User: A phenylalanine sits among leucines and valines on the strands of this target, a cyclase/dehydrase from Streptomyces sp. The candidate partner is a 64-residue minibinder.

Target sequence: MDWGHVDPVLPQLTYRRRLTLHHGDLRVELIHPGPAHTTNDTLVWLPEQRVLFAGDVLLPGATPFVLMGSVTGSLHTLRLLRRLGPRVVVGGHGPLAGPEVIEETERYLLRLRRIATEGHAAGLTPLEAARRHGPGPFAHWSEPERLAANLHRAYAELGPAPLGTPLDVLACFGDLIAYNDGELPVSHA

Starting binder: SDEISFRIPGISESELDRSISSLLEALDERLEDDDDDESEEIRDLAIRLISLFRDIEEALKRSS

Backbone model:
């Protein structure tokens, strides 16, 4: 009987929401905010420097992408990030940004939810809603066609499923292609 | 200040490494041509973070 035999277990570093690390005089906080860009986003917060490494949760100059994550979860995350009070935001791509990127991202996501609520009530598909409204005030951001995929996520969140529940990615990418007039999207984030 | 370390089976070292280290390493290339004080500060902080996560990775490997 091998029940009493205990193999050495590889040590692993895990945490649920927040972990504080110290490296010399540097205090580092790892934050798992819940579903946002994906279901496994990790943020790195340096409270003494007020620098936030946000990964793809914040993308200065680019359209957010929440198909694999959550609109509602991203809005919750942005409230947390606002309370942290970053001076500098380092996104997964693009230039360094100030705290204004948090507000700009919130405005996009709130507009996304309005479009989804209205489009769903009107019987429109996510693609039809995307075409009706377009990127609006965010047309200057890169990859504005993400609106079509993001609306699939926003429509799904009108229902009761847990945040981040997987979607049919192939169908959602089909709408990105159709919105972009048959051209494949250029993904940099 | 006390670091809390603990062991929970089921989460791999590679998940931690990919989500954080990859973004930090790419940052150095993104900011390579920027020479203002803020970009210099951020690159320095990224290097310190990479060093920290490398030290964690090595400690985890020695414990296996």
């Amino acid at each position: 009987m091998d029940w009493g035999h205990v193999d050495p277990v590889l040590p692993q570093l895990t945490y649920r929401r927040r972990l504080t690390l110290h490296h010399g005089d540097l205090r580092v906080e790892l934050i798992h905010p819940g579903p946002a860009h994906t279901t496994n986003d990790t943020l790195v917060w340096l409270p003494e420097q007020r620098v936030l490494f946000a990964g793809d949760v914040l993308l200065p100059g680019a359209t957010p992408f929440v198909l694999m994550g959550s609109v509602t979860g991203s809005l919750h995350t942005l409230r947390l990030l606002r309370r942290l009070g970053p001076r500098v935001v380092v996104g997964g791509h693009g230039p360094l940004a100030g705290p204004e990127v948090i507000e700009e991202t919130e405005r996009y996501l709130l507009r996304l939810r309005r479009i989804a609520t209205e489009g769903h009530a009107a019987g429109l598909t996510p693609l039809e809603a995307a075409r009706r409204h377009g990127p609006g005030p965010f047309a200057h951001w890169s990859e504005p066609e993400r609106l079509a995929a993001n609306l699939h996520r926003a429509y799904a969140e009108l229902g009761p499923a847990p945040l981040g529940t997987p979607l049919d990615v192939l169908a959602c990418f089909g709408d990105l292609i159709a919105y972009n007039d048959g051209e494949l999207p250029v993904s940099h984030a | 200040s006390d670091e809390i370390s603990f062991r929970i089976p089921g989460i791999s070292e590679s998940e931690l490494d990919r989500s954080i280290s990859s973004l930090l390493e790419a940052l150095d290339e993104r900011l390579e041509d920027d020479d203002d004080d803020e970009s210099e500060e951020i690159r320095d902080l990224a290097i310190r973070l990479i060093s920290l996560f490398r030290d964690i990775e090595e400690a985890l490997k020695r414990s296996s």

How do they fit together?

Expert: That phenylalanine is target F53, and the binder's second helix covers the nonpolar surface around it. Every structure and binding outcome here is computed, and none comes from measurement. Each round is compared with the parent sequence, the best design so far.

User: What does L49R/S63N do? Both are in the second helix, where L49 rests on target V28, V44, L46 and F53, and S63 grazes target V9 and P11.

Expert: The modelled interface deteriorates sharply, so the parent stays. No reliable pose emerges. Burying arginine's charge among nonpolar side chains is the likely cause, though the substitutions aren't separated.

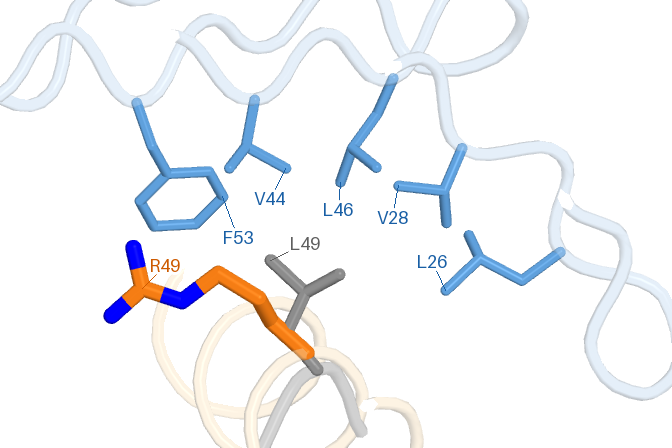
L49R is shown near target V28, V44, L46 and F53, with the old side chain gray, the new one orange and target residues blue. Here and below, any dashes link polar atoms that lie close in one sampled model; a bond that most other predictions lack is treated as absent in the text.

User: And F6W/L52R? Loop residue F6 touches target T14, while L52 in the second helix lies against target L21, H23 and V28.

Expert: The pair is predicted to be deleterious and is dropped. The binder shifts, W6 finds no steady partner, R52 keeps only target H23, and binder E38 leaves target V88. Losing leucine's nonpolar contacts may matter, but so may the bulkier tryptophan.

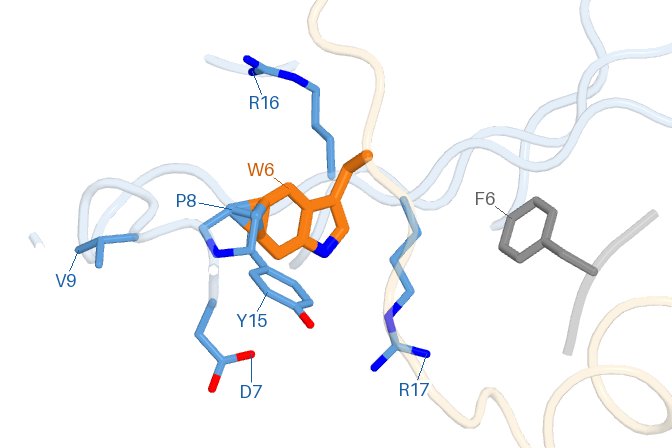
F6W appears near target Y15, R16 and R17, with the old binder overlaid on the new pose.

User: What about E3N/I8L, at loop positions with no consistent target contact?

Expert: It is predicted to be neutral, and the parent stands. The pose moves, but neither new residue engages the target, which probably explains the indifference.

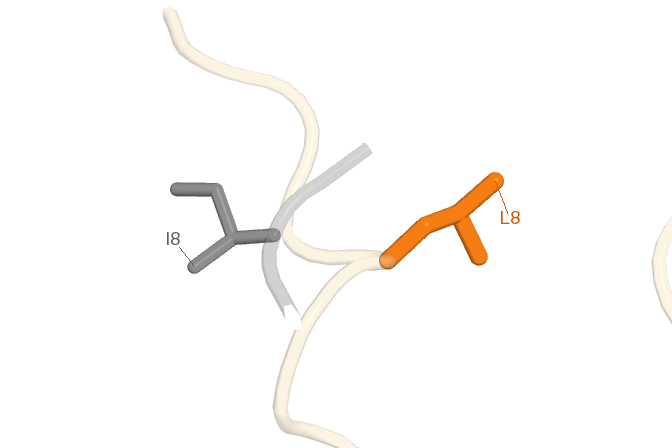
I8L is shown with the old binder overlaid on the new pose and no target residue near enough to draw.

User: In S1A/L23F, terminal S1 brushes target H22, and L23 in the first helix has no steady partner. What happens?

Expert: The modelled interaction stays about the same, so neither is kept. In a shifted pose, A1 is free and F23 only skims target F53. Binder E3 gains a hydrogen bond to target T14 and binder I4 meets target H32, apparently without net benefit.

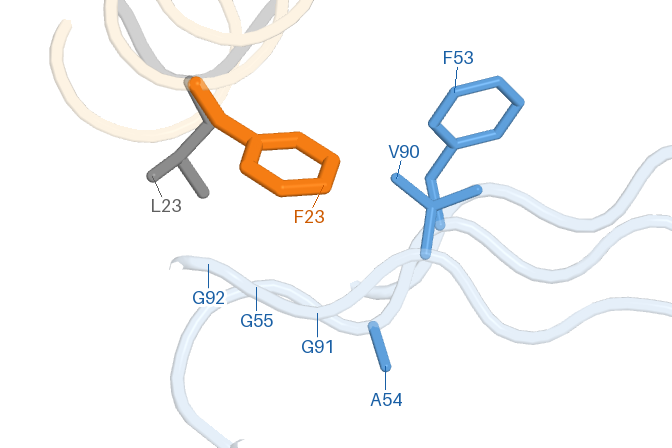
L23F is drawn near target F53, V90 and G91.

User: How does D2P fare? This loop aspartate only grazes target H22.

Expert: The modelled interface improves, and D2P enters the parent sequence. P2 itself makes no steady contact. The binder repositions, its G10 backbone hydrogen-bonds to target R17, and its E38 leaves target V88. Proline restricts the backbone, so it may act indirectly through the loop's shape.

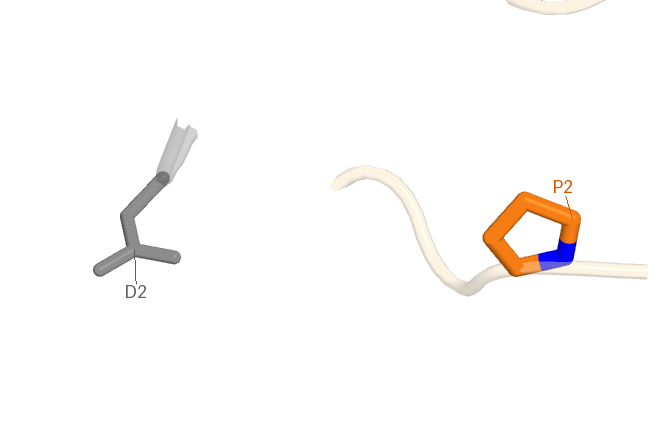
D2P is shown with the old binder overlaid on the new pose and no target residue within drawing range.

User: Take I42W/R48N, in the second helix. I42 nestles among target V51, F53, V88, V90 and L96. R48 forms a salt bridge with target D25 and leans on target L26.

Expert: This is expected to hurt badly and is discarded. The prediction gives no dependable pose. Tryptophan may overfill isoleucine's place, and asparagine cannot form the salt bridge; either could be responsible.

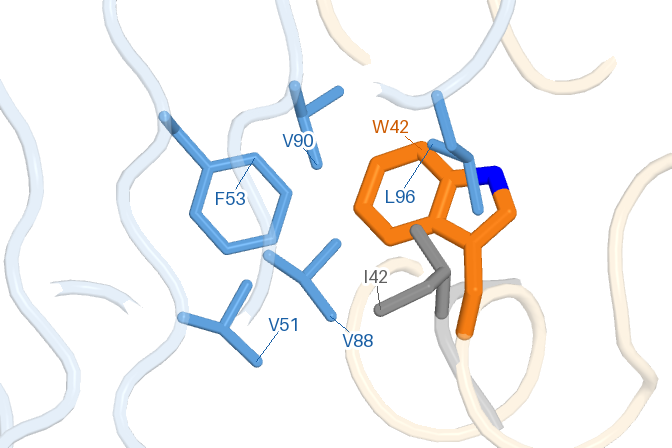
I42W is shown among target V51, F53, V88, V90 and L96.

User: What of R7D/I8E in the N-terminal loop? R7 brushes target W3, and I8 now rests on target L19.

Expert: The modelled interaction gets stronger, so both join the parent. D7 hydrogen-bonds to target T20, E8 lightly touches target R18, and binder L16 takes over the contact with target L19. Acidic side chains may suit this polar, arginine-bearing edge, though neither can be credited alone.

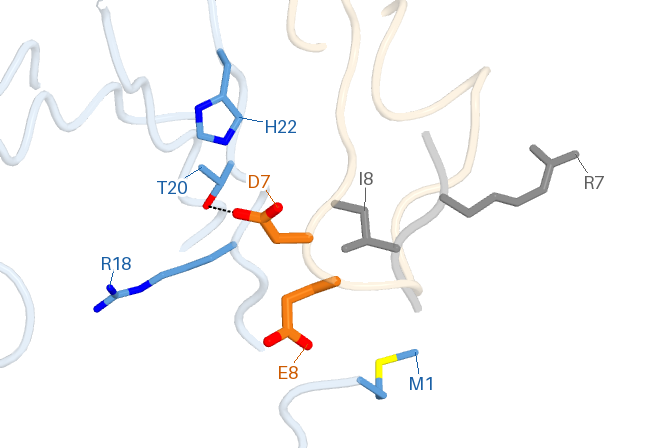
R7D/I8E appears near target R18, T20 and H22, with the old binder overlaid on the new pose.

User: And S5E/L27H? Loop residue S5 skims target T20 and H22, and L27 in the first helix presses on target F53.

Expert: The modelled interaction gets much weaker, leaving the parent unchanged. Neither new residue holds a contact. As the pose shifts, binder G10 and E15 lose target R17 and binder L16 loses target L19, although binder R30 and E38 pick up contacts. Polar histidine is plausibly a poor replacement for leucine against an aromatic ring, but S5E may contribute.

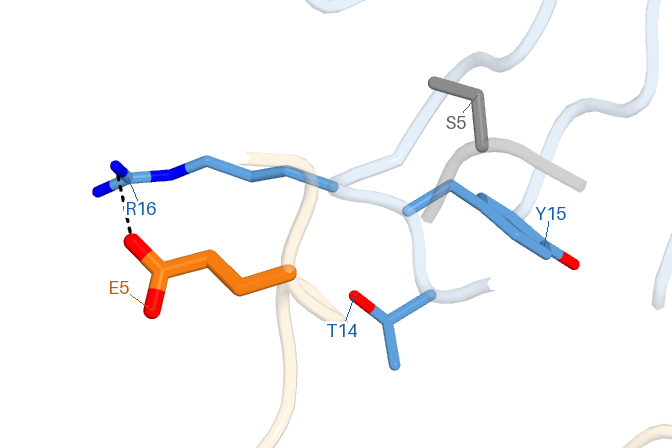
S5E is drawn near target T14, Y15 and R16, with the old binder overlaid on the new pose.

User: What about E41Y/L49Y in the second helix? E41 forms a salt bridge with target R87, and L49 covers target V28, V44, L46 and F53.

Expert: It is predicted to be strongly deleterious and isn't kept. No trustworthy pose is found. Like arginine, tyrosine at position 49 is larger and more polar than leucine, suggesting a snug nonpolar site. The loss of E41's charge could also matter.

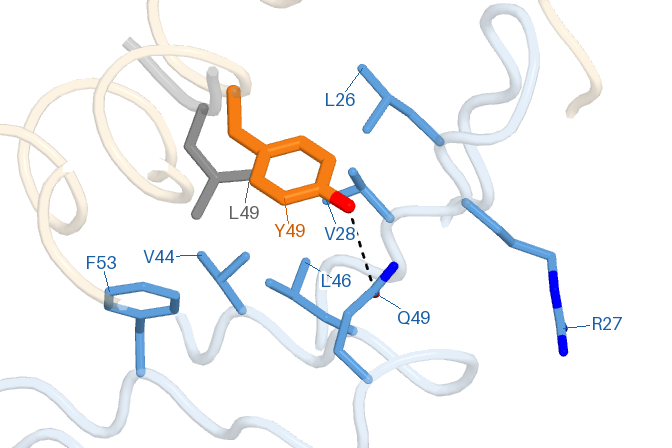
L49Y is shown near target V28, V44, L46 and F53.

User: What does E3R do alone? This loop glutamate just reaches target H22.

Expert: It is expected neither to help nor to hurt, so the parent remains. R3 makes a backbone-to-backbone hydrogen bond with target H22, while binder G10 loses its bond to target R17. The two may cancel.

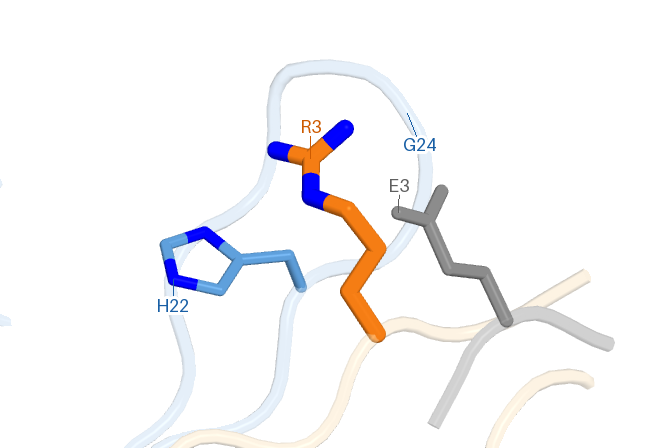
E3R is drawn beside target H22 and G24.

User: And D55L, where the second helix grazes target H23?

Expert: The modelled interface holds roughly level, and D55 stays. Leucine also only grazes that histidine, probably too lightly for its nonpolar surface to count. The pose shifts, and binder L23 loses a contact with target L30.

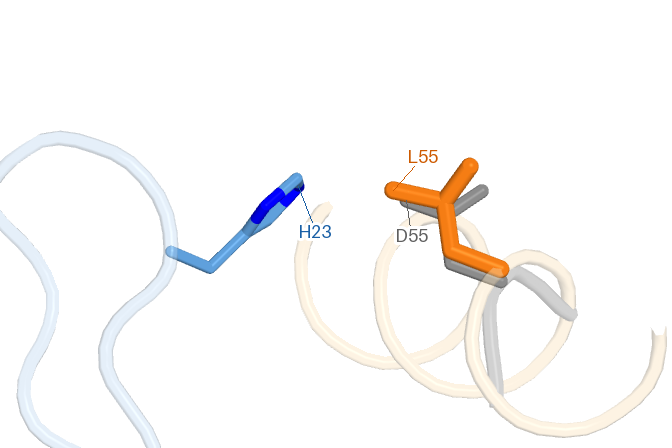
D55L appears beside target H23, with the old binder overlaid on the new pose.

User: D37Y/E38L changes the loop between the helices. D37 has no steady partner, and E38 brushes target L96. How does it go?

Expert: The pair is predicted to be beneficial, and both pass into the parent sequence. Y37 lies on target G94 and P95, and L38 lightly touches target V90 and L96. Binder R30 trades packing on target V90 for target H93. Aromatic rings pack well against proline, and removing charge beside a nonpolar patch may also help; the contributions aren't separated.

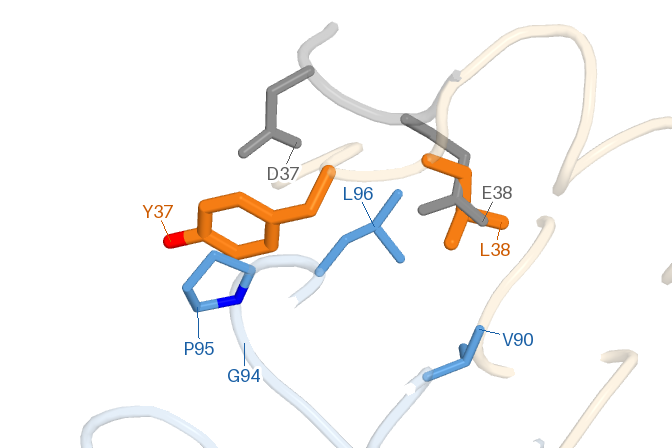
D37Y/E38L is shown near target V90, G94, P95 and L96, with the old binder overlaid on the new pose.

User: How does S5E/L27H behave on this parent? S5 now has no steady contact, while L27 still meets target F53.

Expert: The modelled interface deteriorates, and the pair is rejected. Again both new residues are disengaged and the pose moves. Binder L16 and S19 lose target L19 and T42, while binder I11, R18 and L23 find target L30, N40 and F53. Those gains apparently don't compensate, consistent with a role for L27.

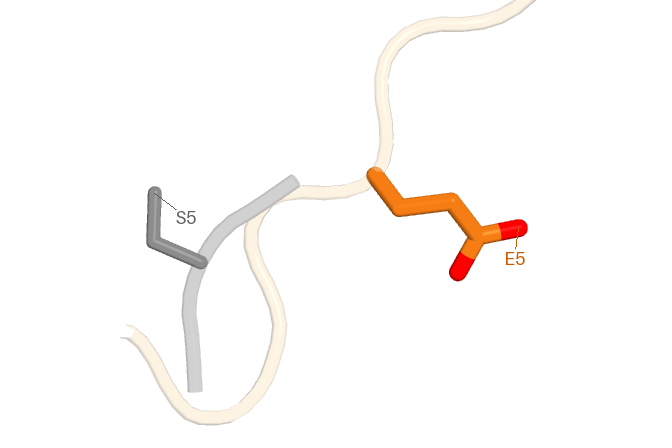
S5E is shown with the old binder overlaid on the new pose and no target residue close enough to draw.

User: What about E3R/D34Q, at loop positions that currently lack steady contacts?

Expert: The predicted effect is neutral, so the parent is retained. R3 settles against target H22 and Q34 stays free. That peripheral contact seems to add little.

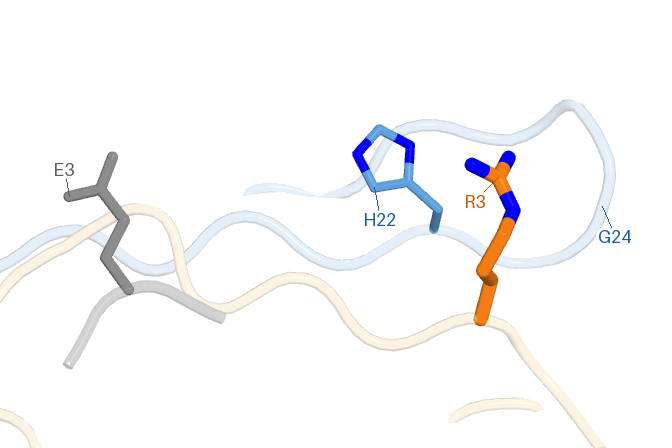
E3R appears near target H22 and G24, with the old binder overlaid on the new pose.

User: And E3R/E25A? Neither loop residue E3 nor E25 in the first helix holds on to the target.

Expert: The modelled interaction is essentially unchanged, and neither is adopted. R3 skims target T20 and H22, and A25 has no steady partner. Binder I4 gains target L19 and binder D7 forms a backbone hydrogen bond with target R18, so the contacts don't explain the lack of improvement.

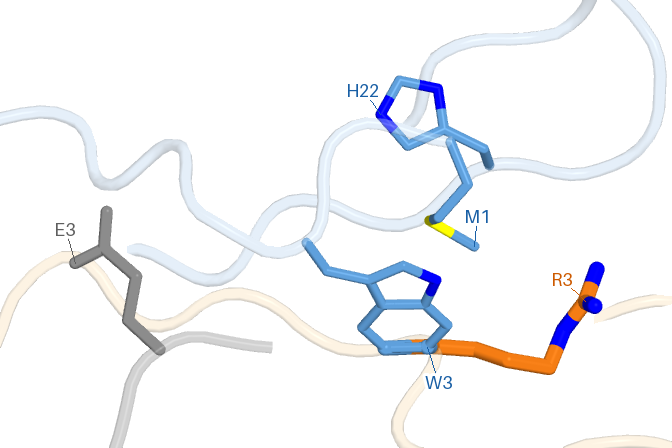
E3R is drawn near target M1, W3 and H22, with the old binder overlaid on the new pose.

User: Which design comes out best?

Expert: The one carrying D2P/R7D/I8E/D37Y/E38L. Its interface is confidently predicted, and it fares far better in the modelling than the start.

Its sequence: SPEISFDEPGISESELDRSISSLLEALDERLEDDDDYLSEEIRDLAIRLISLFRDIEEALKRSS

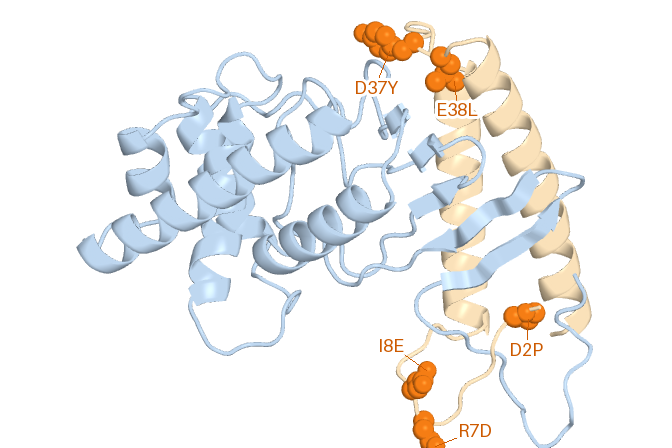
The whole final complex shows the target in pale blue, the binder in pale orange and side chains differing from the start as orange spheres.

User: So what does this target want from a binder?

Expert: The predictions favor aliphatic side chains at binder positions 27, 42 and 49 around target F53, and at 52 near target L21 and V28. Binder L45 and F53 extend this nonpolar cover. At the rim, they favor keeping binder E41 opposite target R87, binder R48 opposite target D25, and binder R30 hydrogen-bonded to the backbone of target G91 and G94.

In the binder's loops, they favor proline at 2, acids at 7 and 8, and tyrosine at 37 over target P95, alongside leucine at 38. Changes at binder positions 3, 25, 34 and 55 make little predicted difference.

They argue against charged, polar or oversized residues in the nonpolar center, and against giving up the salt bridges. Each of those warnings rests on paired substitutions, so the cost at any single position remains an inference.